# Tuning a helical minibinder against a phasin domain protein

The target is a phasin domain-containing protein from Pseudomonadota: MMTPEQFLDVQKANLEKILGLSQQSFSNVEKVVELNLNAVKAYMEDSVEAVKALSSAKDIQEFVAVSTSVTQPLSEKAVSYGKDLYSLSSGIASEAAKLVEEQVAENNKKFVELFESASKNAPAGSESAVALMKSAITAANTAYDSVSKATKQAVEMAEANVEAATKATIKATNTATTKARKAA

The starting binder has 89 residues: SSEAQFIVQLEMLYQYMAGNFVFYSGLFRRVSRAERALSRRRRAGLETPQERRLRRALGRALRALRRELRAMRRAMRALPRLLRRLYSR

The predicted pose of the binder on its target:
Amino acid sequence: MMTPEQFLDVQKANLEKILGLSQQSFSNVEKVVELNLNAVKAYMEDSVEAVKALSSAKDIQEFVAVSTSVTQPLSEKAVSYGKDLYSLSSGIASEAAKLVEEQVAENNKKFVELFESASKNAPAGSESAVALMKSAITAANTAYDSVSKATKQAVEMAEANVEAATKATIKATNTATTKARKAA
Amino acid sequence: SSEAQFIVQLEMLYQYMAGNFVFYSGLFRRVSRAERALSRRRRAGLETPQERRLRRALGRALRALRRELRAMRRAMRALPRLLRRLYSR
Repeated sequence: MMTPEQFLDVQKANLEKILGLSQQSFSNVEKVVELNLNAVKAYMEDSVEAVKALSSAKDIQEFVAVSTSVTQPLSEKAVSYGKDLYSLSSGIASEAAKLVEEQVAENNKKFVELFESASKNAPAGSESAVALMKSAITAANTAYDSVSKATKQAVEMAEANVEAATKATIKATNTATTKARKAA
Repeated sequence: SSEAQFIVQLEMLYQYMAGNFVFYSGLFRRVSRAERALSRRRRAGLETPQERRLRRALGRALRALRRELRAMRRAMRALPRLLRRLYSR
């Protein structure tokens, strides 16, 4: 049977592992949101420059050349964004992330049960400390759930934005190509 | 003894709370930065419906994280006082 000190050391190590896994999962939320915001900002900046360049075209030949020169970078950025989103979506939606979430919930349940068992030996006046511990552990699960839901919405939004941008890029490229052929 | 077992279990739970406090404090800061970025887009009139849904979800996450951090802080203040009383016996 383990000594109390050995038991504490093992439980501390387990908690540190679970907290590390949980922190890694939640850091993906921040990355997805940041990736979305950066992609939208870059796309808007490139779109403004494209409008300026197109507005400066003097004839159809120059218009086609400018359209081609600005459409290619926008297509490349849309593809790059899609690849980054797919990579992040895989990490967030993976079966490993579900298993980590379940382990965090189970460990919190075990700690509530452990603390409840210990409270049977608690001296008078410790009831409020027990209640605070239970409240904090329960709230940790709620916080994790809320962040996971926000991550799912971020991934869905980013996927929809990539799809829309890809369709718009393909349409613009086809229009520019058709005009170039006619002008030639 | 039963008091000794309680002291060991309480020390374990305090360490768990301290680790969680550090973890959720870091997460709160990261989610807050993301929410502020979307709020800047809303104030500039650039927010899309999809961005509005995300900003609201991040807001809910921040409120939950704030509640958790407050609960942990209260528990972390209460536990050392209890431990001091038990050790002084």

The site is a long, mostly helical surface. It includes hydrophobic target residues such as Phe111, Leu114 and Met133, an alanine-rich stretch from Ala136 to Ala154, and a loop around Pro123. The binder lays two helices across it. All structures and outcomes here are computed, and none is measured. Each trial makes one swap in the parent sequence, the best binder design up to that point.

## 1. Met17Phe

Met17Phe is strongly favored by the calculation and enters the parent sequence. In the binder's first helix, methionine touches target Met133 and Ala136. Phenylalanine keeps both and also reaches target Phe111 and Ile137, suggesting that its ring fills this hydrophobic patch more completely.

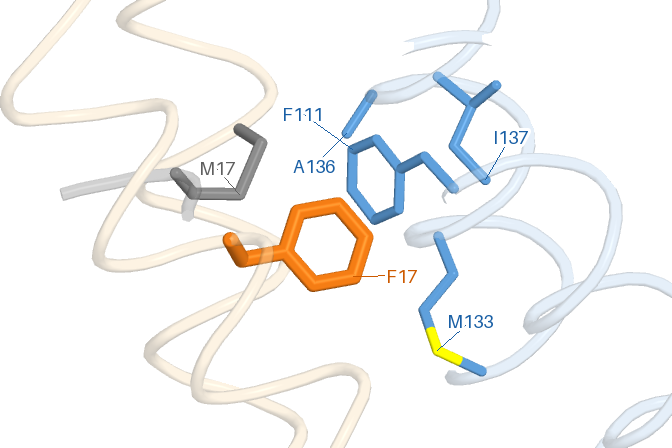
Met17Phe, with the old side chain in gray, the new one in orange, and target Phe111, Met133, Ala136 and Ile137 in blue. Only one of the repeated predictions is pictured each time, with dashes for its possible hydrogen bonds; a bond that most other predictions lack is treated as absent in the text.

## 2. Arg89Phe

Arg89Phe ranks far lower than the parent sequence and is dropped. The binder's terminal arginine only grazes target Ala124, and phenylalanine finds no lasting partner. Exposing a hydrophobic ring may be costly, but the local contacts do not explain so large a fall.

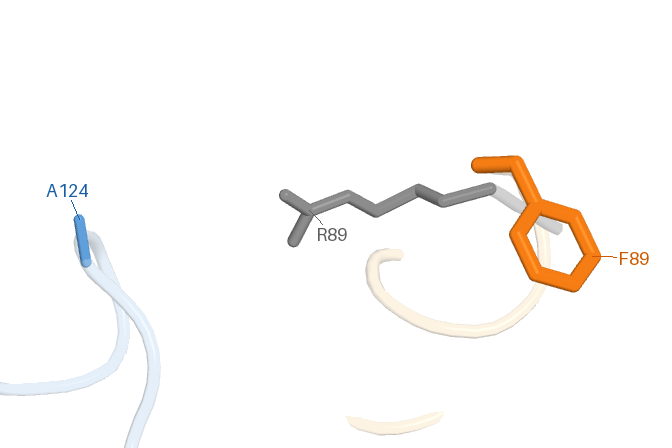
Arg89Phe beside target Ala124.

## 3. Leu79Val

Leu79Val scores about level with the parent sequence, so leucine stays. From the binder's second helix, either side chain rests against target Met133. A smaller aliphatic group apparently suffices for this contact.

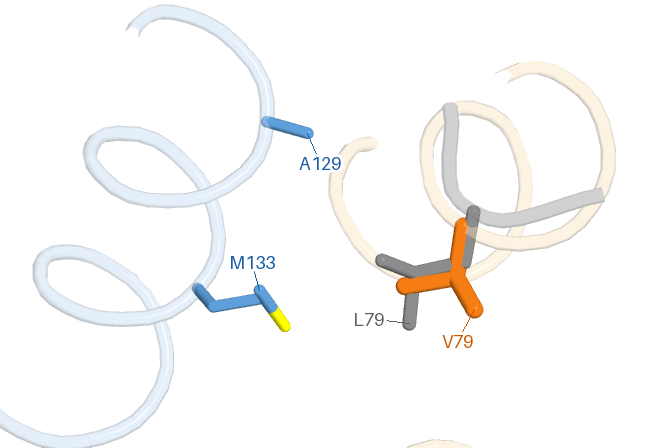
Leu79Val with target Ala129 and Met133.

## 4. Gln15Leu

The calculation strongly disfavors Gln15Leu, and the swap is discarded. Glutamine in the first helix lies against target Leu8. Leucine might seem a natural partner for that residue, yet the variant cannot be placed reliably on the target, leaving no contacts to explain the result.

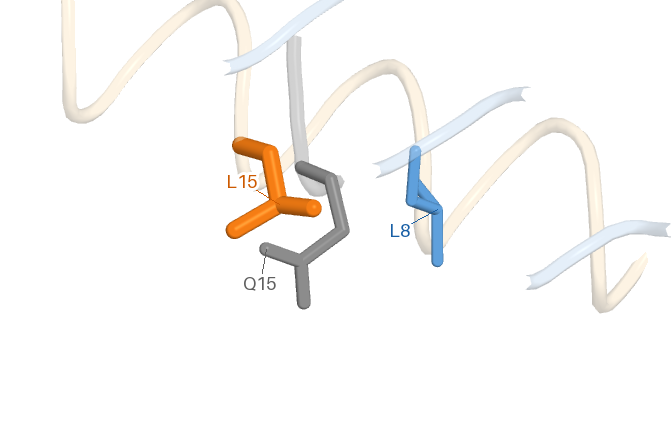
Gln15Leu near target Leu8.

## 5. Phe6Val

Phe6Val is far inferior by the score and is not kept. Early in the first helix, the ring spans target Ala118, Asn121, Ala122, Pro123 and Ser126, where a helix runs into the loop. With valine, the modelled arrangement is uncertain. The short side chain probably cannot cover the same surface.

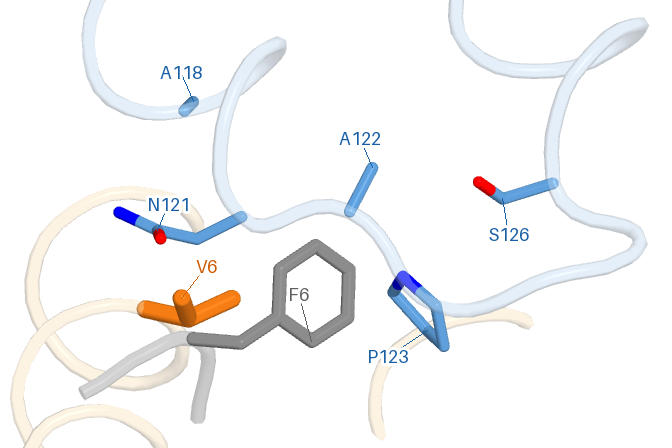
Phe6Val with target Ala118, Asn121, Ala122, Pro123 and Ser126.

## 6. Phe17Trp

Phe17Trp scores far below the parent sequence, which retains phenylalanine. That ring sits among target Phe111, Met133, Ala136 and Ile137, whereas tryptophan yields no dependable model of the complex. The space plausibly suits a phenyl ring better than methionine but cannot accommodate the larger indole.

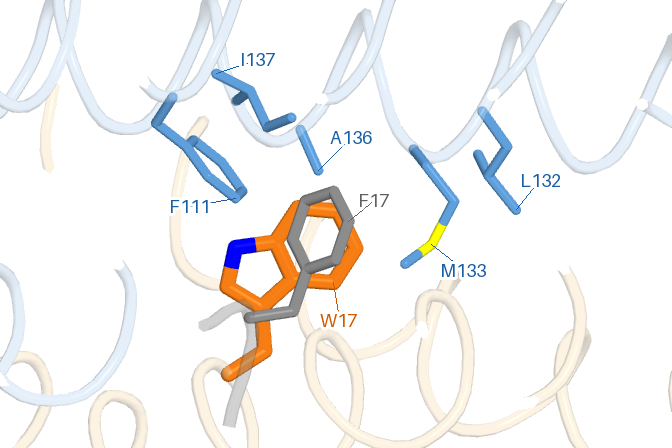
Phe17Trp among target Phe111, Leu132, Met133, Ala136 and Ile137.

## 7. Met72Ile

Met72Ile leaves the ranking essentially unchanged and is not adopted. Methionine reaches from the second helix to target Phe111, while isoleucine only brushes target Ala136. The lost contact seems dispensable, or is offset elsewhere, as binder Ala75 now meets target Met133.

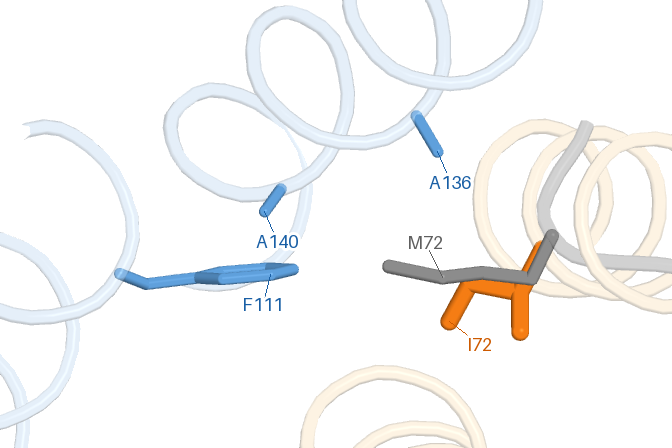
Met72Ile with target Phe111, Ala136 and Ala140.

## 8. Met12Trp

With Met12Trp the design ranks much lower, so methionine remains. This first-helix position touches target Phe7 and Leu114. Tryptophan keeps the latter but trades Phe7 for target Pro4 and Leu8, and binder Tyr16 also loses target Phe7. The rigid, bulky ring may disturb packing that flexible methionine allows.

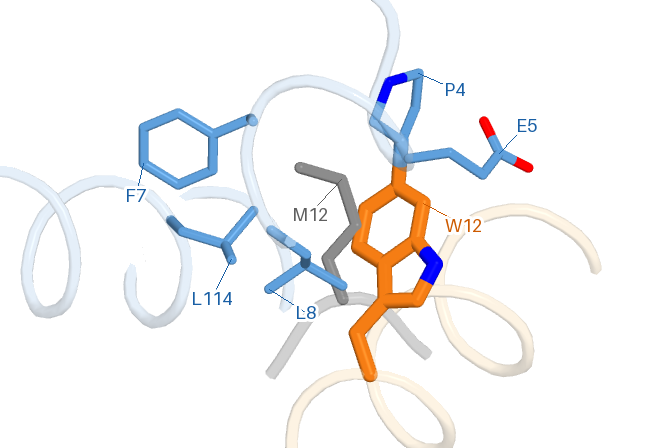
Met12Trp with target Pro4, Glu5, Phe7, Leu8 and Leu114.

## 9. Ser2Pro

Ser2Pro is heavily disfavored by the calculation and is set aside. Both residues touch target Asn121 from the start of the first helix, so the local contact does not explain the outcome. Proline's constrained backbone might alter how the helix begins.

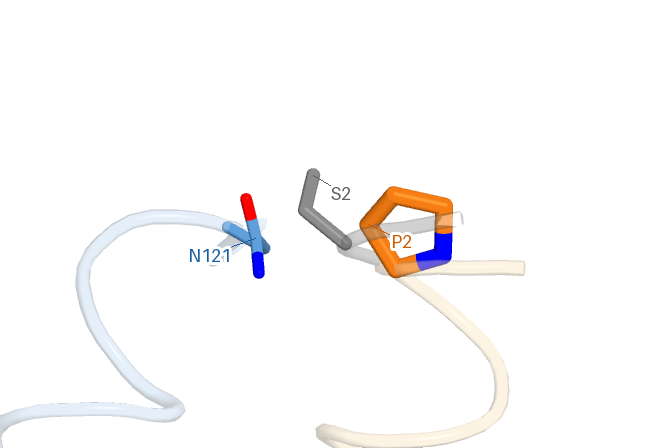
Ser2Pro next to target Asn121.

## 10. Phe6Met

Phe6Met ranks far below the parent sequence and is rejected. Methionine retains target Asn121 and Ala122 but gives up Ala118, Pro123 and Ser126. The binder shifts, and its Gln9 loses a hydrogen bond to target Asn121. Together with the valine result, this suggests that the ring's broad shape matters beyond hydrophobicity alone.

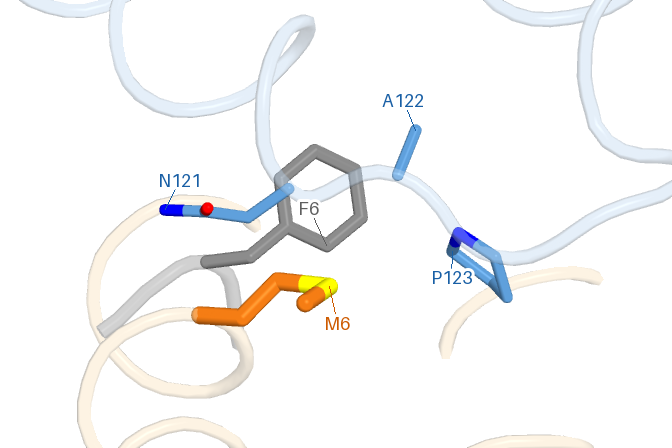
Phe6Met with target Asn121, Ala122 and Pro123, the old binder superimposed on the new placement.

## 11. Leu79Gly

By the score, Leu79Gly is greatly inferior, and leucine is retained. Glycine loses the contact with target Met133 and scarcely reaches target Leu132. Since valine is tolerated, the position probably needs some hydrophobic side chain, and glycine may also destabilize the second helix.

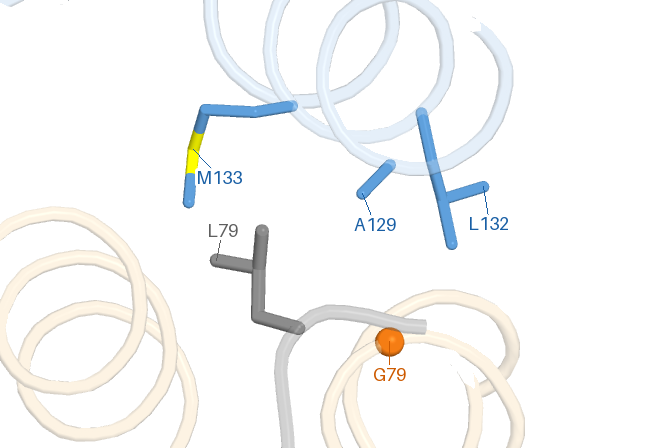
Leu79Gly with target Ala129, Leu132 and Met133.

## 12. Arg30Ala

Arg30Ala scores above the parent sequence and is carried forward alongside Met17Phe. Just before the swap, this first-helix arginine lies against target Gln23. Alanine keeps that contact and adds target Phe26, perhaps because a small, helix-favoring residue fits closely against the ring. Elsewhere, binder Tyr24 gains a hydrogen bond to target Asn108, which may contribute.

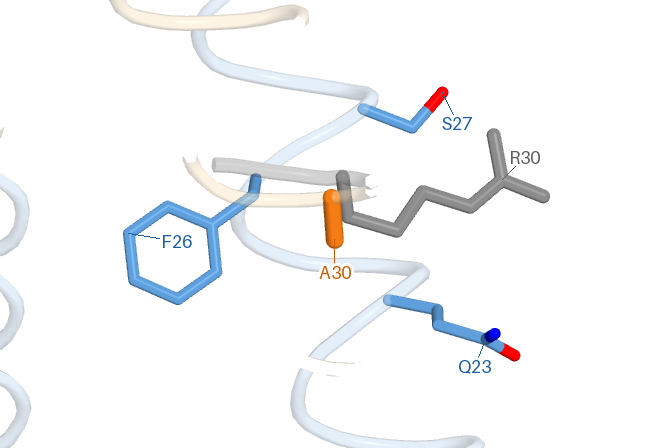
Arg30Ala with target Gln23, Phe26 and Ser27.

## 13. Arg60His

The calculation shows little preference for or against Arg60His, and arginine stays. Both side chains merely skim target Ser146 from the second helix, consistent with a peripheral role.

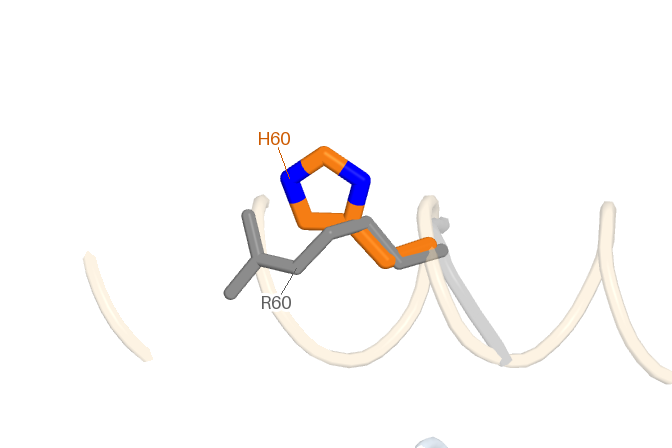
Arg60His, with no target residue near enough to draw.

## 14. Glu68Leu

Glu68Leu roughly ties with the parent sequence and is not taken up. Glutamate in the second helix contacts target Ala139, Ala140 and Ala143 and hydrogen-bonds to the Ala140 backbone. Leucine keeps only the packing against the first two, and the binder shifts. Nonpolar contact with these alanines, or new contacts elsewhere, may balance the losses.

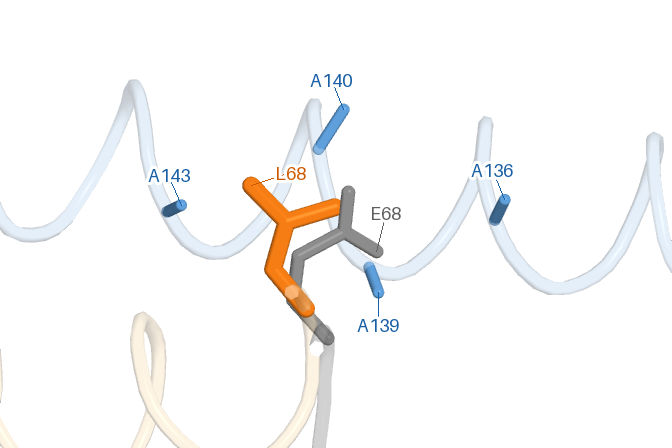
Glu68Leu facing target Ala136, Ala139, Ala140 and Ala143.

## 15. Glu68Asp

Glu68Asp ranks lower, so glutamate remains. Aspartate preserves the same alanine contacts and backbone hydrogen bond, which leaves the decline unexplained locally. One possibility is that it suits a helix less well than either glutamate or leucine.

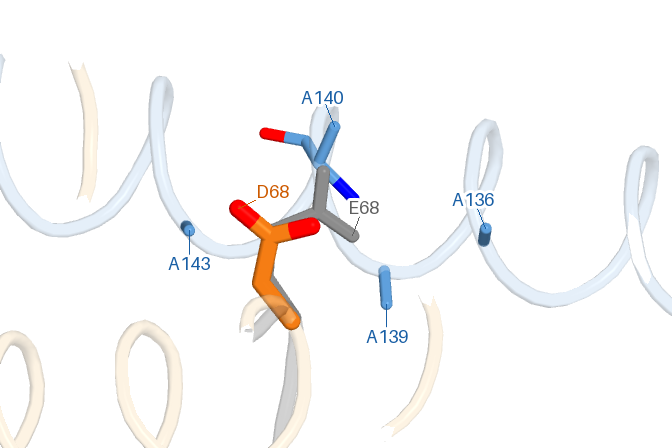
Glu68Asp facing target Ala136, Ala139, Ala140 and Ala143.

## 16. Phe23Leu

Phe23Leu is disfavored by the calculation and is left out. From the first helix, phenylalanine touches target Leu15, Ile18, Leu19 and Val104. Leucine reaches only Ile18 and Leu19 of this group, so it appears too small to bridge the whole patch.

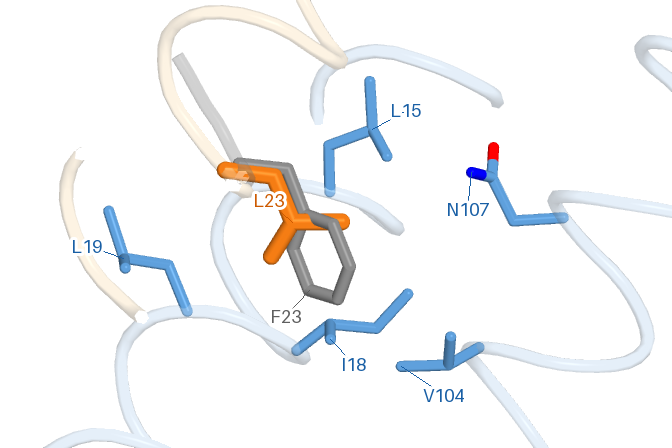
Phe23Leu with target Leu15, Ile18, Leu19, Val104 and Asn107.

## 17. Phe6Val

Phe6Val, now made in the parent sequence carrying Ala30, scores below it and is again discarded, though the drop is milder than in trial 5. Valine holds target Asn121 but loses Ala118, Ala122 and Pro123. This supports the inference that covering the target loop takes a broad side chain.

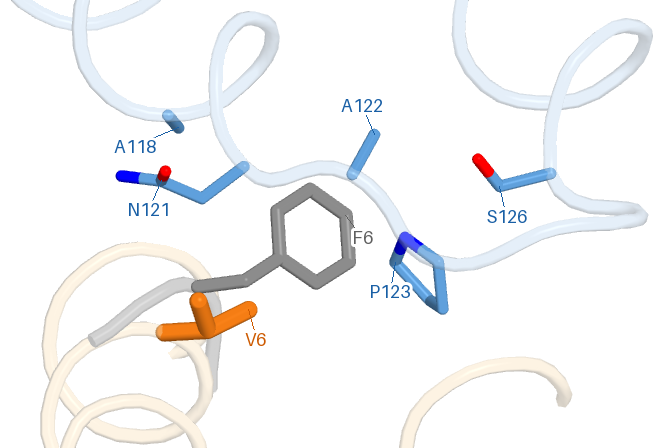
Phe6Val beside target Ala118, Asn121, Ala122, Pro123 and Ser126.

## The resulting design and what the target favors

The best design is Met17Phe/Arg30Ala, which ranks far higher than the start and has a confidently predicted interface: SSEAQFIVQLEMLYQYFAGNFVFYSGLFRAVSRAERALSRRRRAGLETPQERRLRRALGRALRALRRELRAMRRAMRALPRLLRRLYSR

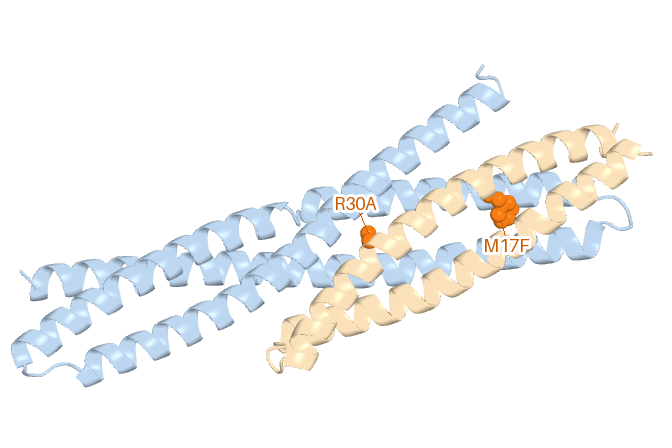
The whole complex, with the target in pale blue, the binder in pale orange, and the Met17Phe/Arg30Ala side chains as orange spheres.

The predictions favor a first helix whose side chains match each target patch in size. Binder Phe6 covers the turn around target Asn121 and Pro123, binder Phe17 sits by target Phe111 and Met133, and binder Phe23 bridges target Leu19 and Val104. Methionine is preferred to tryptophan at binder position 12, glutamine to leucine at 15, and alanine to arginine at 30. The model also shows hydrogen bonds from binder Gln9, Asn20 and Tyr24, and salt bridges from binder Arg33 and Arg40 to target Glu30 and Glu34, although no trial swaps these residues.

On the binder's second helix, the predictions accept leucine or valine at 79 and glutamate or leucine at 68, and are indifferent to the swaps tried at 60 and 72. They argue against shrinking the rings at 6 and 23, and against tryptophan at 12 or 17, proline at 2, aspartate at 68, glycine at 79 and phenylalanine at the C-terminus.